The target is ferrous iron transport protein A from a Gammaproteobacteria bacterium.

Target sequence: MISLSMIKQGESARIIRYKSHPPHAHQLQSLGLVPGTVVSIHRVAPLGDPIHLKLRDYDLCLRRDDLECISVAQITR

Starting nanobody, numbered sequentially rather than by an antibody scheme: QVQLQESGGGLVQAGGSLRLSCAASERTLSNYAIGWFRQGPGKEREFAAAIAWSTGSTYYADSVKGRFTISRDNDKNTVYLQMNSLKPDDTAVYYCAAGYSAGSGIPLNPQGYPYWGQGTQVTVSS

Co-folded model of the target and the binder:
């Protein structure tokens, strides 16, 4: 089980749980980053940040550090 | 709860510049991203640029990157969109929007933004 911050561009993962609750964790869940959700890493900027995430019908731009608190199961095809 | 008021729209020649302003009524914006969407004739509303208030993180749509700059003034609870090198394709109603932010988080779709201004028309003539 790995952090969402470790998922590479073009890959997807399912959110399993929050392994810590930094101040922003509640807001991340309000934005749709909740257990059971599949998230795709659409694009990573050349310097490694920011990251463009796609959920089912929703897009977010975040910094990698904001994702470290989220444990995921990587999805392979 | 968040009221947004845009200003600065108008008519400009191609290659020209405009600066849009968005004043927010909310005293504290630390949990918000403030952004600009635009809707051209016959098109759906699309993301242009936004700033996460607490961190200052910004994100730009590819169509405006390098030409538009978003900034904020904490003292005035105001976000600015500096639009340079304007093209006729930039003609649109520009909407200011406020959505919930998480750290550096910026929603890129309209449904991530519960609060909207009334819009300001920008017309770029060739």

All structures and outcomes described here are computed predictions of the binding interface, not measurements.

## Trial 1: A102L/G103N

Both mutations lie in the binder's CDR3, where A102 rests against the target's helical residues Q27 and L28, and G103 grazes its H24 and D66. Predicted affinity decreases, and the starting sequence remains the working design. The variant has no reliably modelled binding position. Larger side chains may crowd the helix here, although either mutation could be responsible.

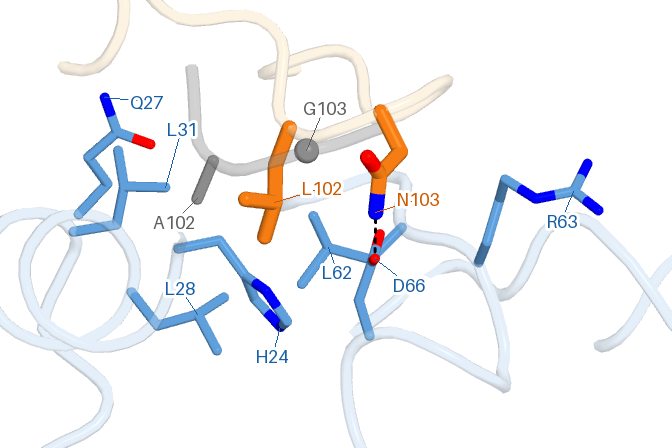
A102L/G103N beside target H24, Q27, L28 and D66, with old side chains in gray, new ones in orange and target residues in blue. Each close-up shows one of several predicted models, with close polar atoms joined by dashes; the text counts only contacts that most of the models share.

## Trial 2: I106M

I106 of CDR3 makes a backbone-to-backbone hydrogen bond with C61, in a target strand. Methionine is predicted to be helpful, and I106M enters the working design. The bond persists, while binder P107 gains contact with target L31 and binder S104 loses a hydrogen bond to the backbone of target R63. An unbranched, flexible side chain may let the loop settle better, but the contacts offer no clear explanation.

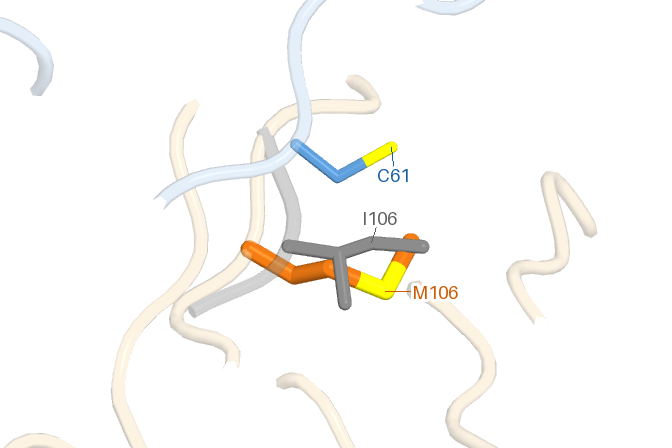
I106M next to target C61.

## Trial 3: Y59G/G112F

Y59 of CDR2 lies against the target's P50 and C61, and G112 of CDR3 just reaches its Y58. The variant ranks far worse, with no dependable model of the complex. Losing the tyrosine ring probably strips away useful packing, and phenylalanine may not fit where glycine sat. The two effects cannot be separated.

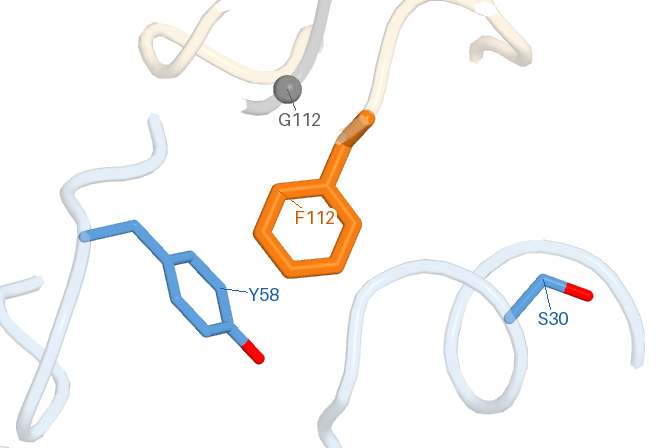
G112F near target S30 and Y58.

## Trial 4: Y59D

Binder Y59, which covers target P50 and C61, now changes alone. Predicted affinity falls. The aspartate hydrogen-bonds to target H52 and still touches C61, but loses P50; elsewhere, binder P107 gains contact with target L60. A new polar bond apparently cannot repay the loss of a broad aromatic surface and the cost of drawing a charge away from water.

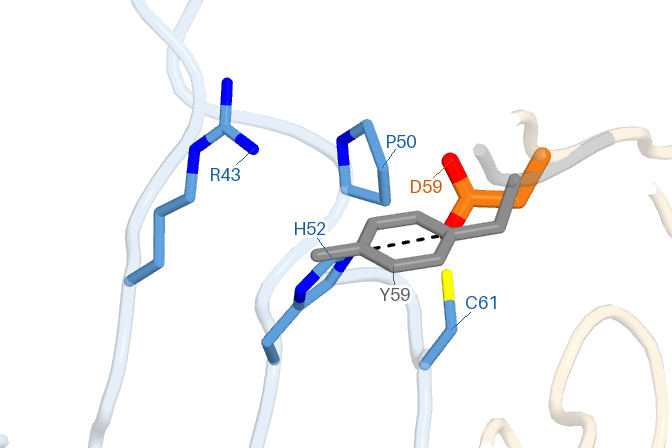
Y59D among target R43, P50, H52 and C61.

## Trial 5: S104P

S104 of CDR3 leans on R63, in a target loop. Proline is predicted to be harmless but brings no gain, so serine stays. The R63 contact survives, suggesting that the loop, in this sequence, can accommodate proline's restricted backbone.

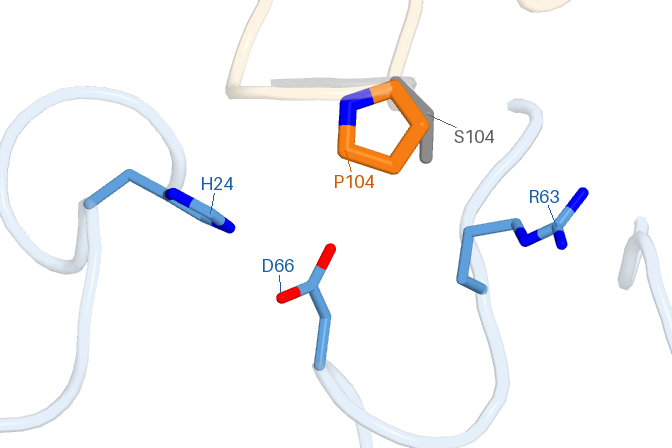
S104P with target H24, R63 and D66.

## Trial 6: A33S

A33 of CDR1 has no lasting contact with the target. Predicted affinity is essentially unchanged, and the mutation is set aside. Serine makes no steady contact either, so its added hydroxyl seems to have little to act on.

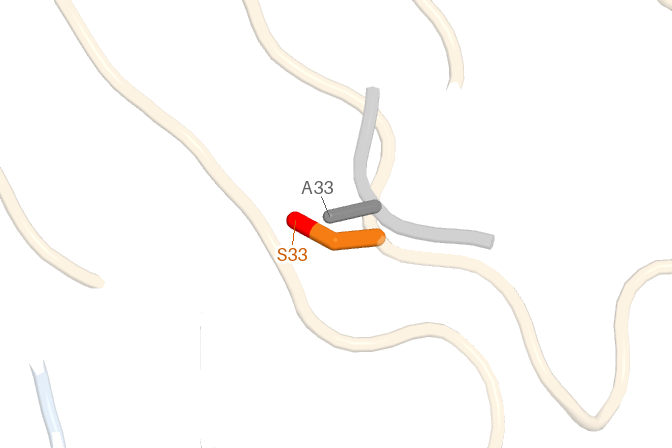
A33S, with no target residue close enough to be drawn.

## Trial 7: G105I

G105 of CDR3 only brushes the target's L31, C61 and L62. Predicted affinity increases with isoleucine, which joins I106M in the working design.

The new side chain nestles against H24, Q27 and L28 of the target helix, probably filling space that glycine left empty. Its neighbours adjust: the backbones of binder Y100 and A102 now hydrogen-bond to Q27, and A102 moves from L28 and L31 to H24. Binder P107 also gives up L31.

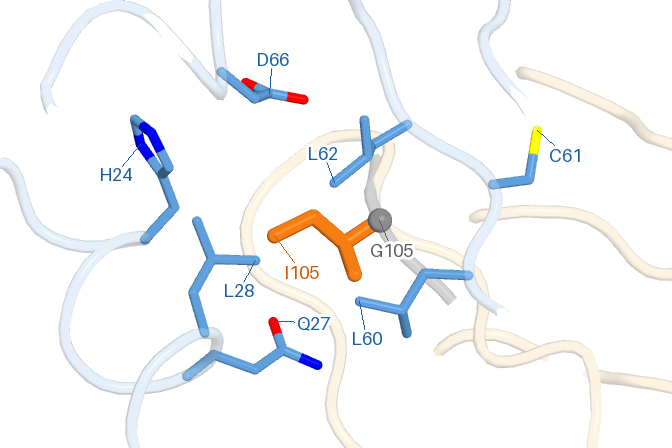
G105I surrounded by target H24, Q27, L28, L60, C61, L62 and D66.

## Trial 8: Y100K/P107G/G112H

In CDR3, Y100 bonds through its backbone to target Q27, P107 sits against target Y58 and L60, and G112 skims Y58. Together the mutations are expected to hurt badly.

H112 does contact Y58, but K100 has no steady partner and G107 hardly reaches the strand. Binder A102 and I105 both lose their hold on Q27, though I105 picks up target D66. Replacing rigid proline with glycine may loosen the whole loop, but no single mutation is isolated.

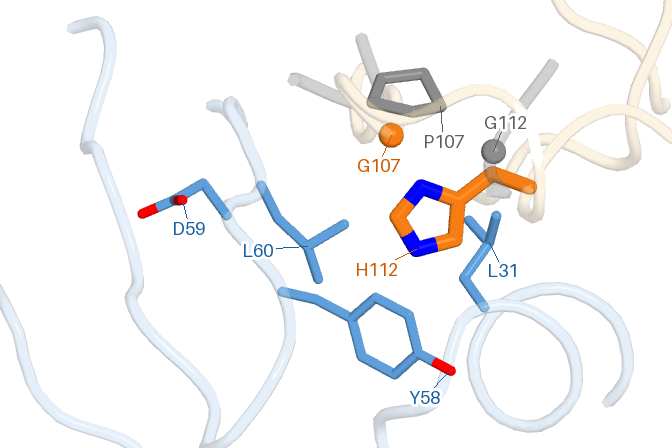
P107G and G112H near target L31, Y58, D59 and L60.

## Trial 9: S104P

Binder S104, still against target R63, again becomes proline, this time with isoleucine at 105. Predicted affinity falls sharply, and the complex can no longer be modelled with confidence. Only G105I distinguishes this background from that of trial 5. A neighbouring glycine may have absorbed proline's constraints in a way that β-branched isoleucine cannot.

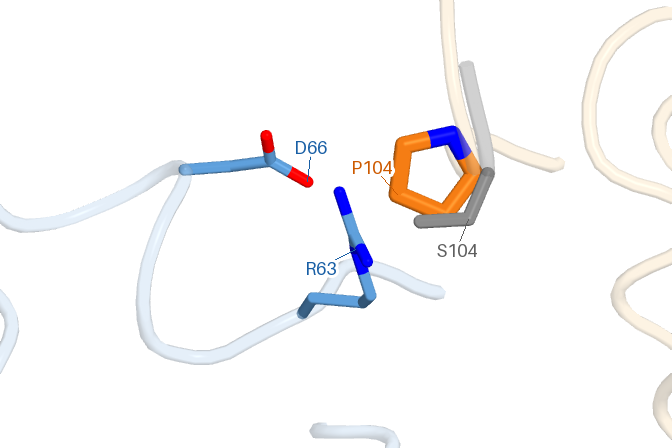
S104P beside target R63 and D66.

## Trial 10: S57M/Y100K

S57 of CDR2 has no steady target partner, while Y100 of CDR3 makes its backbone hydrogen bond to target Q27. The pair ranks better, and both mutations are carried forward.

M57 reaches the target's P50, L62 and R63, K100 keeps the backbone bond, and binder S104 gains a hydrogen bond to R63. Methionine's long nonpolar chain suits proline, leucine and the aliphatic stem of arginine. That makes it the likelier contributor, although it is not tested alone.

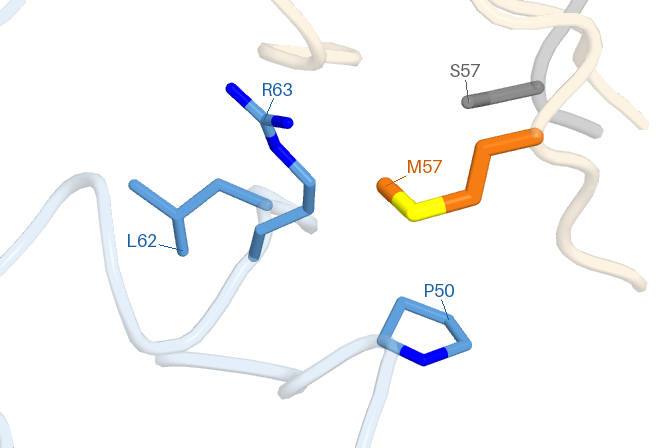
S57M with target P50, L62 and R63.

## Trial 11: L108K

L108 of CDR3 lies across the target's H52, D59, L60 and C61, and its backbone hydrogen-bonds to that of D59. Lysine is predicted to be harmful.

It keeps the backbone bond and most neighbours but loses L60. Binder M57 slips off target P50, and the backbone bonds from K100 and A102 to target Q27 give way to other contacts with the helix. Despite the nearby aspartate, no salt bridge appears, so this site probably prefers a compact nonpolar group to a charge.

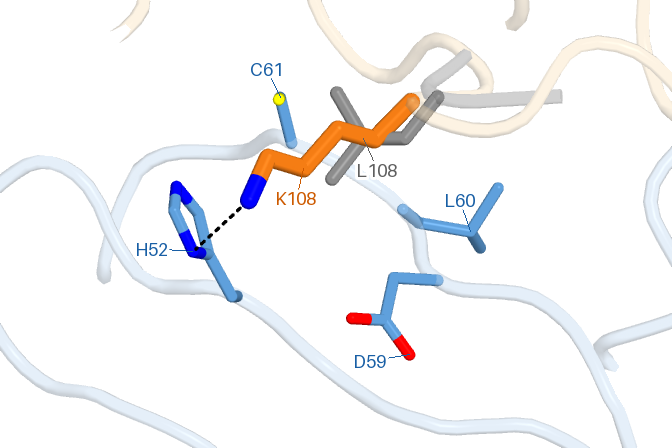
L108K against target H52, D59, L60 and C61.

## Trial 12: Y59N/Q111F

In the working design, binder Y59 hydrogen-bonds to target H52 and presses against both H52 and C61, while Q111 of CDR3 grazes target Y58. Predicted affinity decreases steeply. F111 makes fuller contact with Y58, but N59 retains only C61. The phenylalanine may share the blame, yet every smaller replacement tried at position 59 has accompanied a loss, which suggests that tyrosine's ring and reach matter.

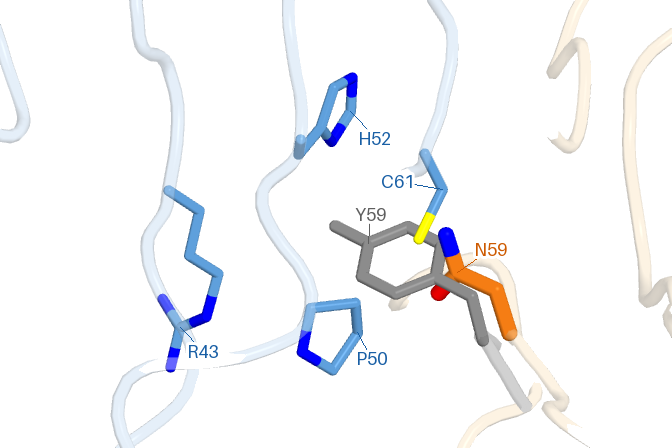
Y59N near target R43, P50, H52 and C61.

## Trial 13: S101T/A102V/S104P

Along CDR3, S101 lightly touches target Q27, A102 contacts target H24 and bonds to Q27 through its backbone, and S104 both leans on and hydrogen-bonds to target R63. The combination ranks worse. T101 gains a hydrogen bond to Q27 and V102 adds target P23, but P104 cannot keep the bond to R63. Proline beside I105 is again a suspect, though it comes with two other changes.

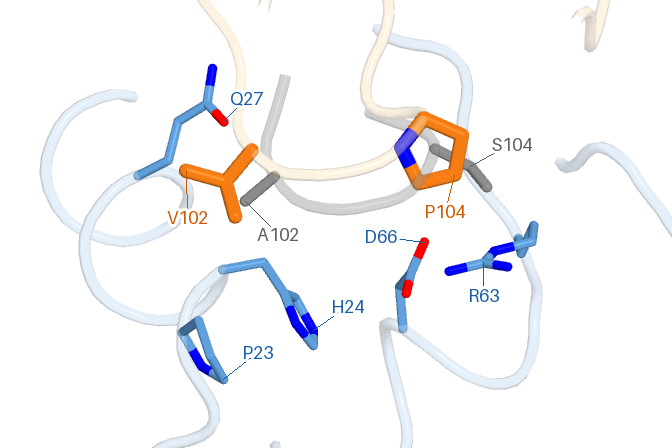
S104P and A102V with target P23, H24, Q27, R63 and D66.

## Trial 14: S101T/A102V/P110A

The same mutations at binder S101 and A102, which face target Q27 and H24, now accompany one at P110, a CDR3 residue with no steady contact. Predicted affinity holds level, and none is adopted.

T101 again bonds to Q27, V102 keeps alanine's contacts, and A110 finds no partner. Binder I105 trades target L62 for H24. The comparison points further toward S104P as the liability in trial 13, unless P110A is masking a cost here.

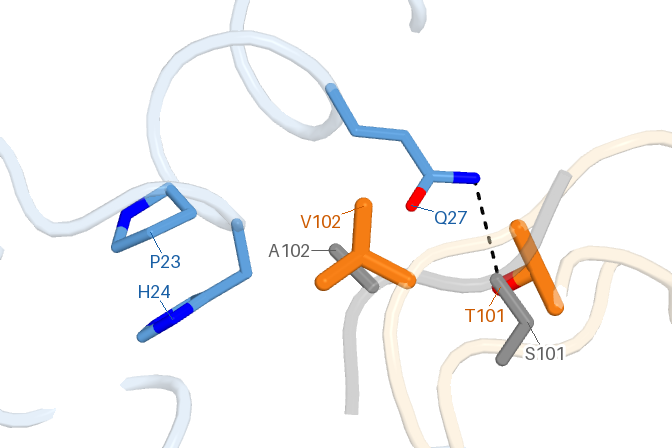
A102V and S101T facing target P23, H24 and Q27.

## Trial 15: G112S

Binder G112 sits at the margin of target Y58. Serine ranks about the same, so glycine stays. The new residue only skims the target's L31 and Y58, suggesting room for a small side chain but little reward for this one.

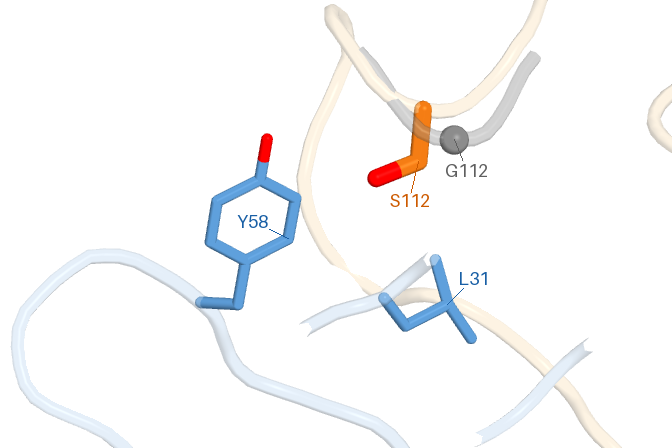
G112S near target L31 and Y58.

## Trial 16: K100H

Binder K100 engages target Q27 through a backbone hydrogen bond. Histidine is predicted to be neutral, and lysine is retained. The bond persists, as it can with tyrosine too, consistent with an interaction that depends little on the side chain.

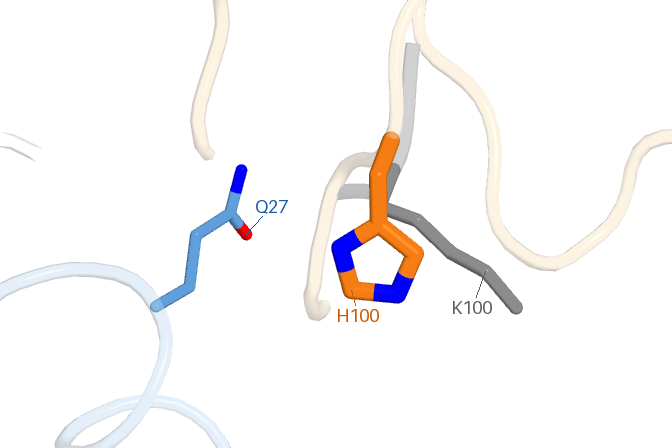
K100H beside target Q27.

## Trial 17: A33S/G99V/P110A

None of these binder residues, A33 in CDR1 or G99 and P110 in CDR3, has a steady contact with the target. Predicted affinity rises, and all three mutations enter the working design.

V99 only grazes target Q27, and S33 and A110 still have no steady partner, but the loop's contacts shift. Binder S101 hydrogen-bonds to Q27 as the backbone bonds from K100 and A102 disappear. A102 moves from target H24 to P23, and I105 takes up H24. The benefit is probably indirect, perhaps from valine shaping the base of CDR3. A33S and P110A appeared in neutral trials earlier, but G99V is never isolated.

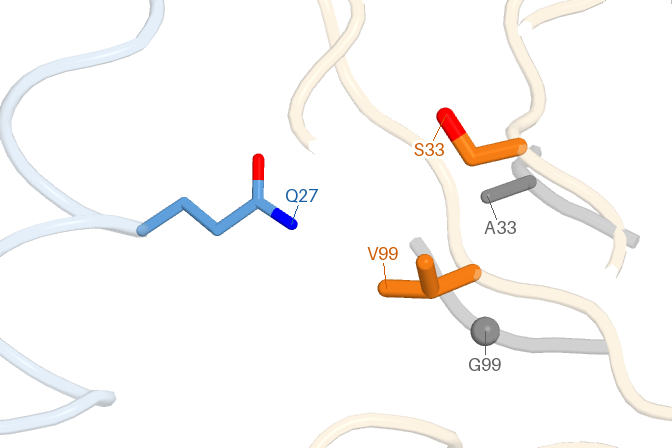
G99V and A33S, with target Q27 drawn.

## What the predictions favor

The best design overall carries A33S/S57M/G99V/Y100K/G105I/I106M/P110A. It ranks far better than the start and has a confidently predicted interface.

Final sequence: QVQLQESGGGLVQAGGSLRLSCAASERTLSNYSIGWFRQGPGKEREFAAAIAWSTGMTYYADSVKGRFTISRDNDKNTVYLQMNSLKPDDTAVYYCAAVKSAGSIMPLNAQGYPYWGQGTQVTVSS

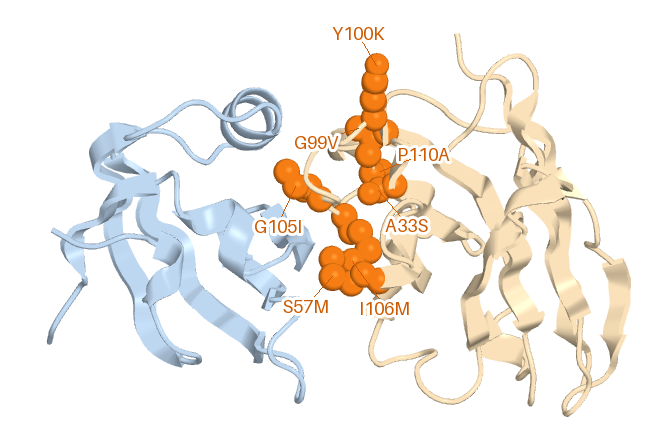
The whole final complex, with the target in pale blue, the binder in pale orange and side chains that differ from the start as orange spheres.

The predictions favor a CDR3 that bridges the target's strand and helix. On the strand, the backbones of binder M106 and L108 pair with target C61 and D59, while binder N109 bonds to the D59 backbone and joins Q111 against target Y58. Position 108 does better with leucine than with lysine. On the helix side, a bulky hydrophobe at 105 fits against target H24, Q27, L28 and L62, and a small hydroxyl side chain at 101 bonds to Q27.

In CDR2, the models favor tyrosine at 59, against target H52 and C61 and hydrogen-bonded to H52 and R43. A long nonpolar residue at 57 appears to suit target P50, L62 and R63. The binder's framework D62 forms a salt bridge with target R43, although its K65 puts a like charge nearby; neither position is tested.

The changes to avoid are shrinking Y59, putting lysine at 108 and placing proline at 104 next to I105. Enlarging 102 and 103 together, replacing P107 with glycine and adding a ring at 111 or 112 also warrant caution, though the evidence comes only from combined mutations.